# Substitutions in a minibinder against acetyltransferase YpeA

The target was acetyltransferase YpeA from Eubacteriales.

Target sequence: MIREIVKEDFSGLMELYMQLGDNPMPEKTPQIMELWNRILQDKNYHIIIIEKEGKIVSSCVCAIIPNFTHTQRPYAFIENVVTDKEYRKKGLATACLNYAKEIAVKENCYKLMLLTGSKKESTLNFYEQAGYNKKDKTAFIQWI

Starting binder sequence: QIKLDDNMTESQMRRIIQIVKRRFQKENGLEDEEEQPDDADDTPEIILFYRLLREAWRAMERGDVAEFKRAIRQMLAL

Computed backbone of the complex, before any changes:
């Protein structure tokens, strides 16, 4: 079932995030749980998940960014695209991205964008087939 | 060094999970993957590792030290 997260999804989402590279395991400290609560209350921060067989198996984040240009239309940034390695090639990541696109359209966004650190042709092709143009803009990153 | 005691705390089990995951990711060139969409080609060993990772995590959450140890040992054998 595809949906946005609820309060009870913290542990299931962290299980899925363990599959990401170099992603430290969070502890349930008061500080981490306060961050979770802030995210749950943020109308512009959408965590989309697919649940199958009692576990969260695919997810992405759709962050809506308010904006004054482009006739005050916001834009959306996609992050944390992850699908459980046992559930791949079933269209789940595509479904998450389409759900995010529907949110962005409802919020009157003028664009969706993402960055990928992957050099794998399969990953690049996946995003291109989802409608993301890799040749339109140049991305710059600075790690701090 | 990873020690698998019969009376591990949740904090110790969390640290073991992170150590084992980091080692496997580094050995397999996976430490820089910030995303994993539908289409990566992974070996059966990589797929099995991530299944065991979730099993270890769930065993830890329910306090099942025996199952935790089983999952970690299988992960280390990969």
């Amino acid at each position: 079932m595809i949906r946005e997260i609820v309060k009870e999804d913290f542990s299931g989402l962290m299980e899925l995030y363990m599959q990401l590279g170099d992603n430290p395991m969070p502890e349930k400290t008061p500080q981490i749980m306060e961050l979770w609560n802030r995210i749950l209350q943020d109308k512009n921060y959408h965590i989309i998940i697919i649940e199958k067989e009692g576990k969260i198996v695919s997810s992405c984040v759709c962050a809506i960014i308010p904006n004054f240009t482009h006739t005050q239309r916001p834009y959306a940034f996609i992050e944390n695209v992850v699908t459980d390695k046992e559930y791949r090639k079933k269209g789940l990541a595509t479904a998450c991205l389409n759900y995010a696109k529907e949110i962005a359209v409802k919020e009157n966004c003028y664009k969706l964008m993402l960055l990928t650190g992957s050099k794998k042709e399969s990953t690049l092709n996946f995003y291109e087939q989802a409608g993301y143009n890799k040749k339109d803009k140049t991305a710059f990153i600075q790690w701090i | 060094q990873i020690k698998l005691d019969d009376n591990m705390t949740e904090s110790q089990m969390r640290r073991i999970i992170q150590i084992v995951k980091r080692r496997f990711q580094k050995e397999n060139g996976l430490e820089d993957e910030e995303e994993q969409p539908d289409d990566a080609d992974d070996t059966p060993e990589i797929i099995l590792f991530y299944r065991l990772l979730r099993e270890a995590w769930r065993a830890m959450e329910r306090g099942d030290v025996a199952e935790f140890k089983r999952a970690i040992r299988q992960m280390l054998a990969l």

All structures and effects on binding described here were computed predictions, not measurements.

## Round 1: glutamate 34 to aspartate

Glu34, in the binder's loop, only grazed the target's Leu20 and Trp143. Shortening it to aspartate left the ranking about level, and the starting design remained the running best. Asp34 brushed target Leu20 and Gly117, so there was probably little to gain or lose.

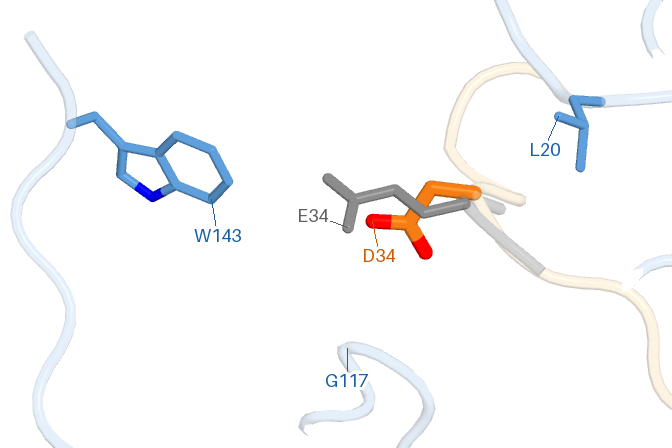
Glutamate 34 to aspartate, with the old side chain in gray, the new one in orange, and target Leu20, Gly117 and Trp143 in blue. Dashes in these pictures mark polar contacts in a single prediction; the text counts only contacts that most of the models share.

## Round 2: glutamate 35 to valine and tyrosine 50 to arginine

Two binder residues changed together. Glu35 in the loop had hydrogen-bonded to target Thr116 and rested against it and Tyr127, while Tyr50 in helix 2 had lain against target Gln19 and Lys85. The valine and arginine variant ranked far lower and was dropped. It could not be placed reliably on the target, and this round could not apportion the loss between the substitutions.

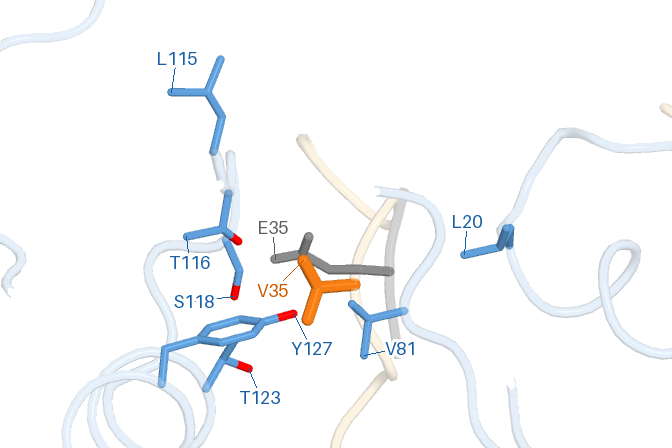
Glutamate 35 to valine, among target residues including Val81, Thr116 and Tyr127.

## Round 3: glutamate 34 to leucine

Hydrophobic leucine replaced binder Glu34, at the fringe of target Leu20 and Trp143. The computed effect was neutral, and glutamate stayed. Leu34 only skimmed target Leu20 and Gly21, apparently finding no pocket to fill.

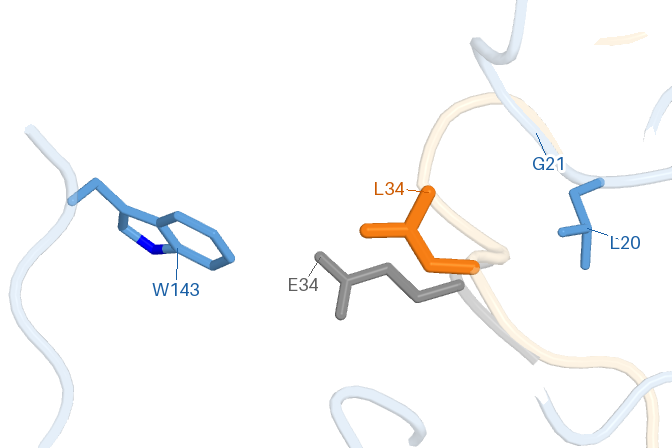
Glutamate 34 to leucine, beside target Leu20, Gly21 and Trp143.

## Round 4: glutamate 33 to arginine and aspartate 38 to alanine

This round replaced two acids in the binder's loop. Glu33 had formed a salt bridge with target Lys120 and a backbone-to-backbone hydrogen bond with Gly21. Asp38 had hydrogen-bonded to the target backbone at Gly91, Leu92 and Ala93, while its own backbone bonded to that of Lys89.

The pair was computed to be strongly unfavorable and was not kept. No dependable binding geometry emerged. A carboxylate suits a run of backbone amides in a way alanine cannot, and arginine could repel target Lys120, but neither explanation was tested alone.

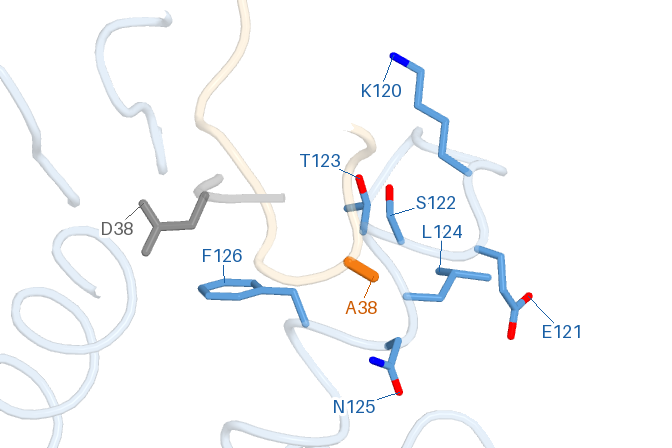
Aspartate 38 to alanine, overlaid on the earlier design's pose, with target Lys120 through Phe126.

## Round 5: glutamine 36 to valine

Valine replaced the binder loop's Gln36, which had touched target Gln19 and Val82 and hydrogen-bonded to the Gln19 backbone. Its main chain had paired with those of target Val81 and Thr83. The variant ranked higher and became the running best.

Val36 preserved that pairing and nestled against target Val82 and Lys85. A beta-branched side chain favors an extended backbone, which may have steadied the pairing. The gain came despite the loss of hydrogen bonds from binder Gln18 to the target's Met25 backbone and from binder Glu61 to target Ser11.

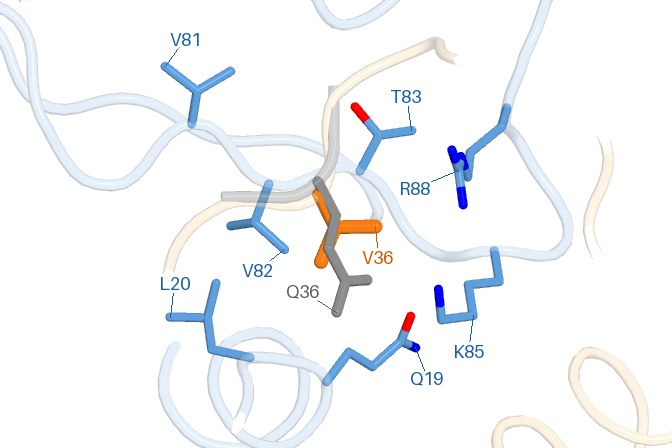
Glutamine 36 to valine, with target residues including Val81, Val82, Thr83 and Lys85.

## Round 6: tyrosine 50 to arginine

Binder Tyr50, lying against target Gln19 and Lys85, now became arginine with no accompanying change. The design ranked far below the running best and was discarded. Its position on the target was uncertain, but trading an aromatic ring for a positive charge beside Lys85 was a plausible cause. This substitution could have sufficed for the loss in round 2, leaving the effect of binder Val35 unknown.

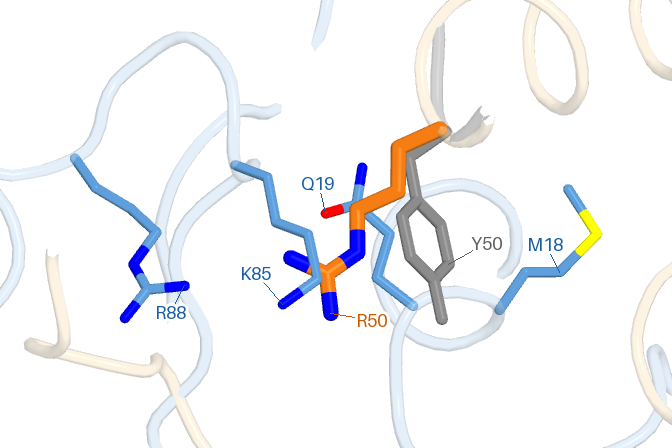
Tyrosine 50 to arginine, overlaid on the earlier design's pose, with target Met18, Gln19, Lys85 and Arg88.

## Round 7: glutamate 35 to aspartate

In the running best, binder Glu35 touched target Val81, Thr116 and Tyr127 and hydrogen-bonded to the latter two. Aspartate made no appreciable difference to the ranking and was not adopted. Asp35 retained both hydrogen bonds, suggesting that either length of acid could reach these hydroxyl groups.

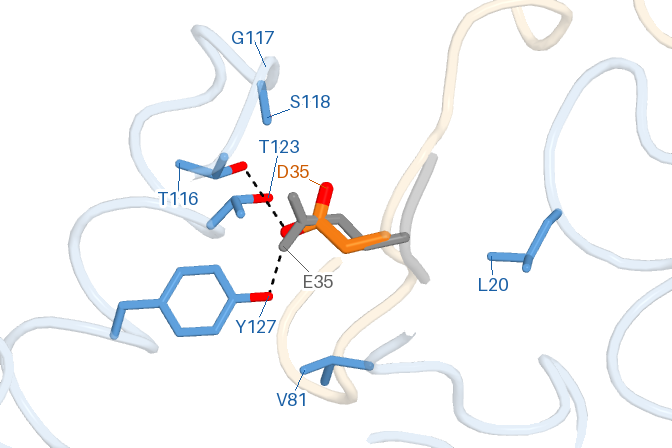
Glutamate 35 to aspartate, near target residues including Val81, Thr116 and Tyr127.

## Round 8: arginine 22 to asparagine

Arg22, in the binder's helix 1, had formed a salt bridge with target Asp22. Changing it to asparagine was computed to be unfavorable, so arginine stayed. The shorter, neutral Asn22 made no lasting contact, and the missing charge pair probably mattered. Elsewhere, binder Glu31 gained a backbone bond with target Asp22, while binder Asp38 lost its bond to the target's Ala93 backbone.

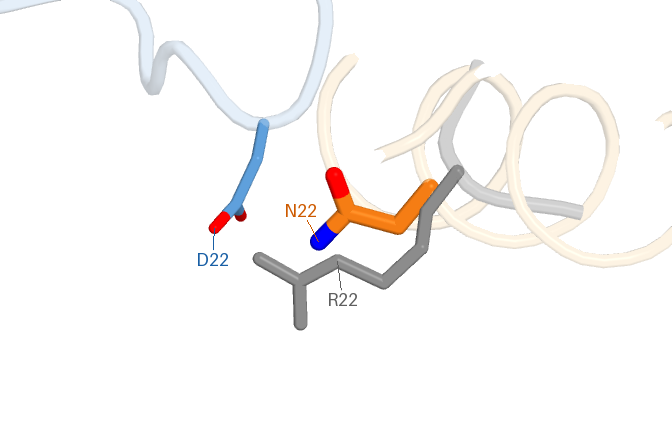
Binder arginine 22 to asparagine, beside target Asp22.

## Round 9: lysine 21 to glutamine and glutamate 34 to aspartate

Binder Lys21 in helix 1 had touched target Met18 and hydrogen-bonded to the backbones of Met18 and Asn23, while binder Glu34 still only grazed target Leu20 and Trp143. With glutamine and aspartate in their places, the design ranked higher, and both were carried forward.

Gln21 made the same backbone bonds without a charge, and Asp34 remained peripheral. Binder Glu35 gained a hydrogen bond to the target's Gly117 backbone, and binder Asp39 gained bonds to target Ser122 and the Thr123 backbone, although binder Asp41 lost its salt bridge to target Lys89. A neutral donor may have been less costly to bury than lysine. Round 1 pointed toward Gln21 as the cause, but it was never tested alone.

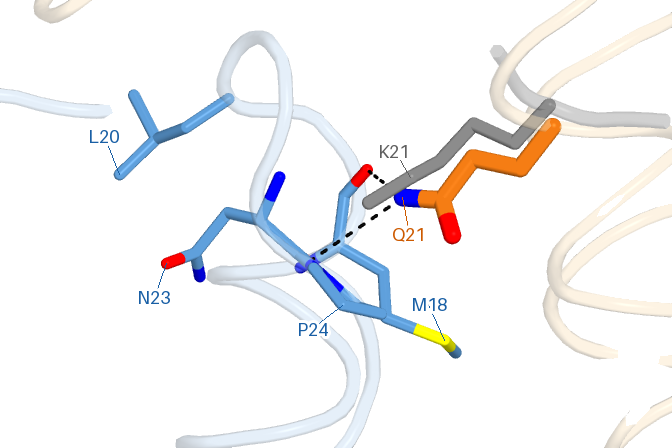
Lysine 21 to glutamine, with target Met18, Leu20, Asn23 and Pro24.

## Round 10: alanine 40 to leucine and arginine 58 to asparagine

The binder loop's Ala40 had hydrogen-bonded through its backbone to target Arg88. Arg58, in binder helix 2, had formed a salt bridge with target Glu15 and bonded to the Gly54 backbone. Together, the substitutions were computed to be highly unfavorable, and neither was retained.

Leu40 lay against target Arg88 and Lys120, Asn58 scarcely reached Glu15, and binder Asp39 lost its bonds to target Arg88 and Ser122. The broken helix contacts, a disturbed loop or both could have been responsible.

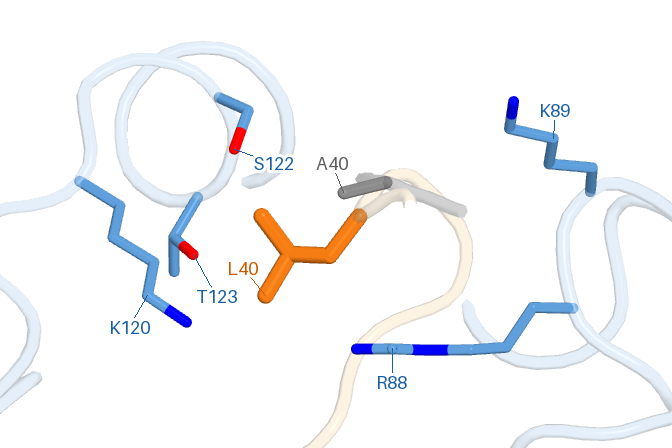
Alanine 40 to leucine, among target residues including Arg88, Lys120 and Ser122.

## Round 11: arginine 14 to tyrosine

Tyrosine replaced Arg14 in binder helix 1, which had hydrogen-bonded to the target backbone at Met25 and Pro26 and leaned on Glu27. This variant ranked lower and was set aside. Tyr14 touched Met25 and Glu27 and kept the Met25 bond, but not the one to Pro26. A lone hydroxyl probably could not match the way arginine's several donors span neighboring carbonyls.

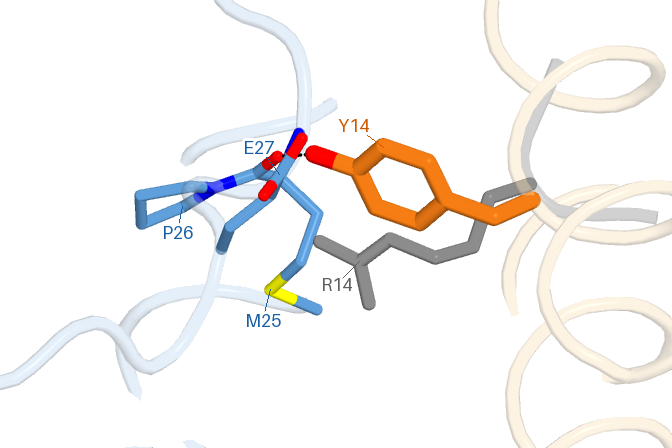
Arginine 14 to tyrosine, with target Met25, Pro26 and Glu27.

## Round 12: glutamine 25 to arginine

Gln25, also in binder helix 1, had rested on target Gly21 and hydrogen-bonded to the backbones of Leu20 and Asp22. Arginine there ranked much lower, leaving the running best unchanged. Arg25 touched target Gly21 and Asp22 but bonded only to the Gly21 backbone, and binder Gln21 lost its bond to target Asn23. The longer side chain seemed to fit poorly where a compact amide could both donate and accept hydrogen bonds.

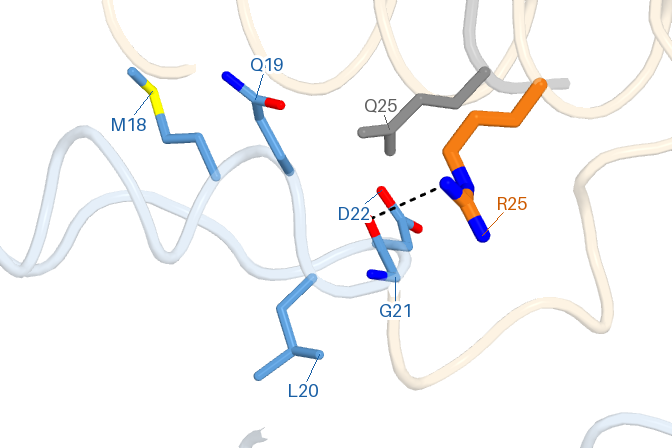
Glutamine 25 to arginine, alongside target Met18 through Asp22.

## Round 13: aspartate 39 to alanine

The binder loop's Asp39 had formed a salt bridge with target Arg88, hydrogen-bonded to Ser122 and Thr123, and touched Phe126. Trimming it to alanine was computed to be unfavorable, and aspartate was retained. Ala39 kept only the Phe126 contact. Neighboring binder residues picked up interactions, including a salt bridge from Asp41 to target Lys89, but these apparently did not make up for the carboxylate.

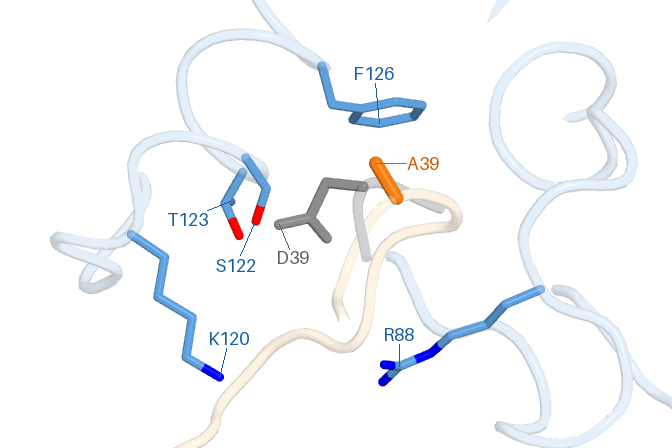
Aspartate 39 to alanine, with target residues including Arg88, Ser122, Thr123 and Phe126.

## Round 14: aspartate 41 to lysine

This substitution reversed the charge of the binder loop's Asp41, which had rested against target Lys89. The result ranked far lower and was rejected. Lys41 made only glancing contact with target Arg88 and Lys89. Binder Asp39 lost its bonds to target Arg88 and Ser122, and binder Asp38 its bond to target Ala93. Repulsion from the basic patch may have unsettled this whole stretch.

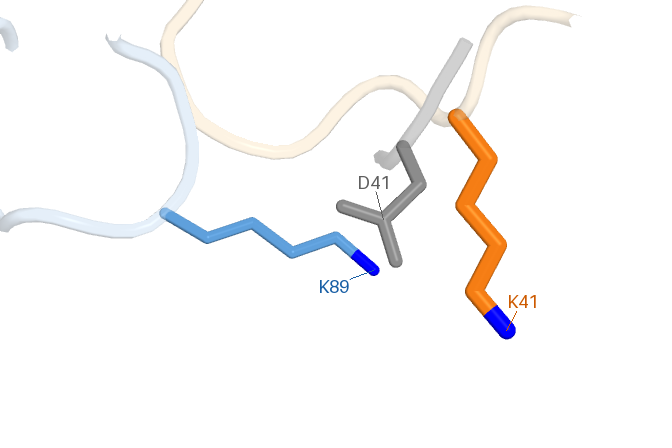
Aspartate 41 to lysine, next to target Lys89.

## Round 15: methionine 60 to arginine

Met60, in binder helix 2, had no persistent contact with the target. With arginine in its place, the design ranked higher and became the running best. Arg60 did not engage the target either, so direct contacts did not explain the gain. Binder Glu61 no longer sat close to the like-charged target Glu15, which hinted at an indirect electrostatic benefit.

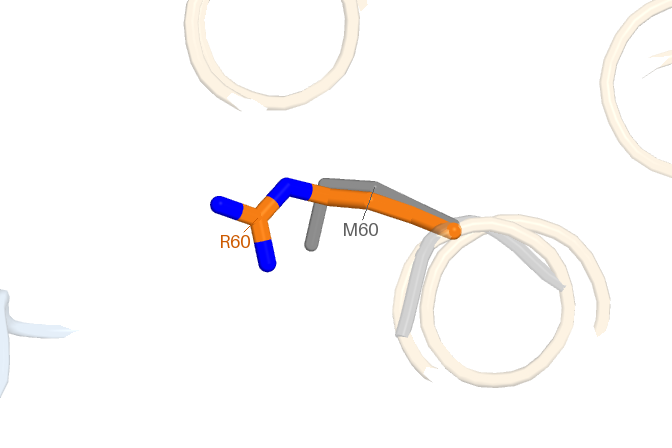
Methionine 60 to arginine, with no target residue near enough to be drawn.

## Round 16: arginine 14 to valine

Binder Arg14, still bonded to the target's Met25 and Pro26 backbones and touching Glu27, was changed to valine. The substitution was computed to be strongly unfavorable and was not kept. Val14 had no stable contact with the target. Short and unable to donate a side-chain hydrogen bond, it gave up even what tyrosine had preserved, which probably explained the larger penalty.

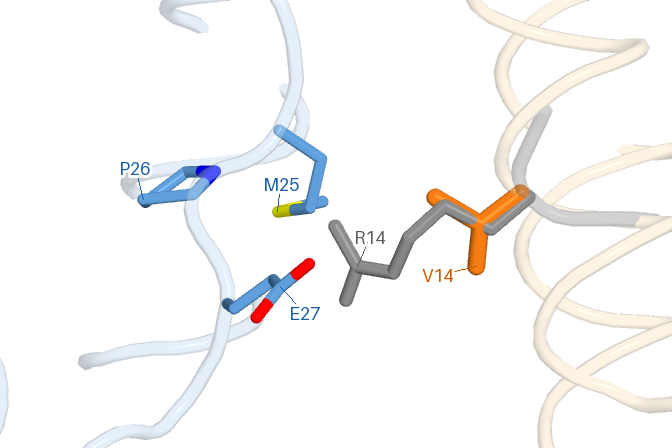
Arginine 14 to valine, with target Met25, Pro26 and Glu27.

## Round 17: tyrosine 50 to glutamine

Glutamine replaced binder Tyr50 where it lay against target Gln19 and Lys85. The variant ranked far lower, and tyrosine stayed. Gln50 touched the same partners, but binder Arg14, Gln21 and Glu35 lost bonds to the target backbone at Pro26, Asn23 and Gly117, respectively. Since neutral glutamine fared poorly too, charge alone could not explain the results at this position. The broad, rigid ring more likely helped seat the whole binder.

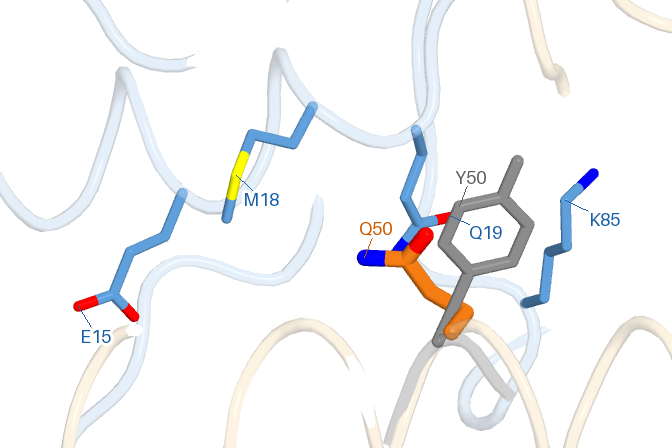
Tyrosine 50 to glutamine, with target Glu15, Met18, Gln19 and Lys85.

## The resulting design

The best design came from round 15 and combined lysine 21 to glutamine, glutamate 34 to aspartate, glutamine 36 to valine and methionine 60 to arginine. It ranked far higher than the start, and its interface was predicted with confidence.

Final binder sequence: QIKLDDNMTESQMRRIIQIVQRRFQKENGLEDEDEVPDDADDTPEIILFYRLLREAWRARERGDVAEFKRAIRQMLAL

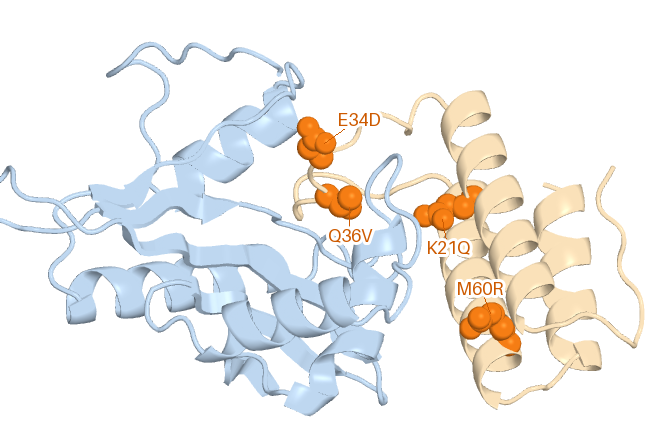
The final complex, with the target in pale blue, the binder in pale orange and the substituted side chains as orange spheres.

## What the predictions favored against YpeA

On binder helix 1, the predictions favored side chains that could hydrogen-bond to the target backbone between Met18 and Pro26: arginine at 14 and glutamines at 21 and 25. Arginine at 22 added a salt bridge to target Asp22.

In the binder's loop, they favored valine at 36, where the main chains paired, and acids nearby. Either acid served at 35, Asp39 linked target Arg88 with Ser122 and Thr123, and aspartate was much preferred to lysine at 41. Binder Asp38 bonded to the target backbone, although its contribution was never isolated. Position 34 tolerated both replacements tried.

On binder helix 2, they favored tyrosine at 50 and, without direct contact, arginine at 60. Binder Leu53 and Trp57 covered target Met18, while binder Arg51, Arg54 and Arg58 paired with target acids, but none of these was varied alone.

The predictions argued against placing a positive charge at binder position 41 beside target Arg88 and Lys89, putting arginine at 25, removing the carboxylate at 39, replacing the arginines at 14 and 22, or giving up the aromatic ring at 50.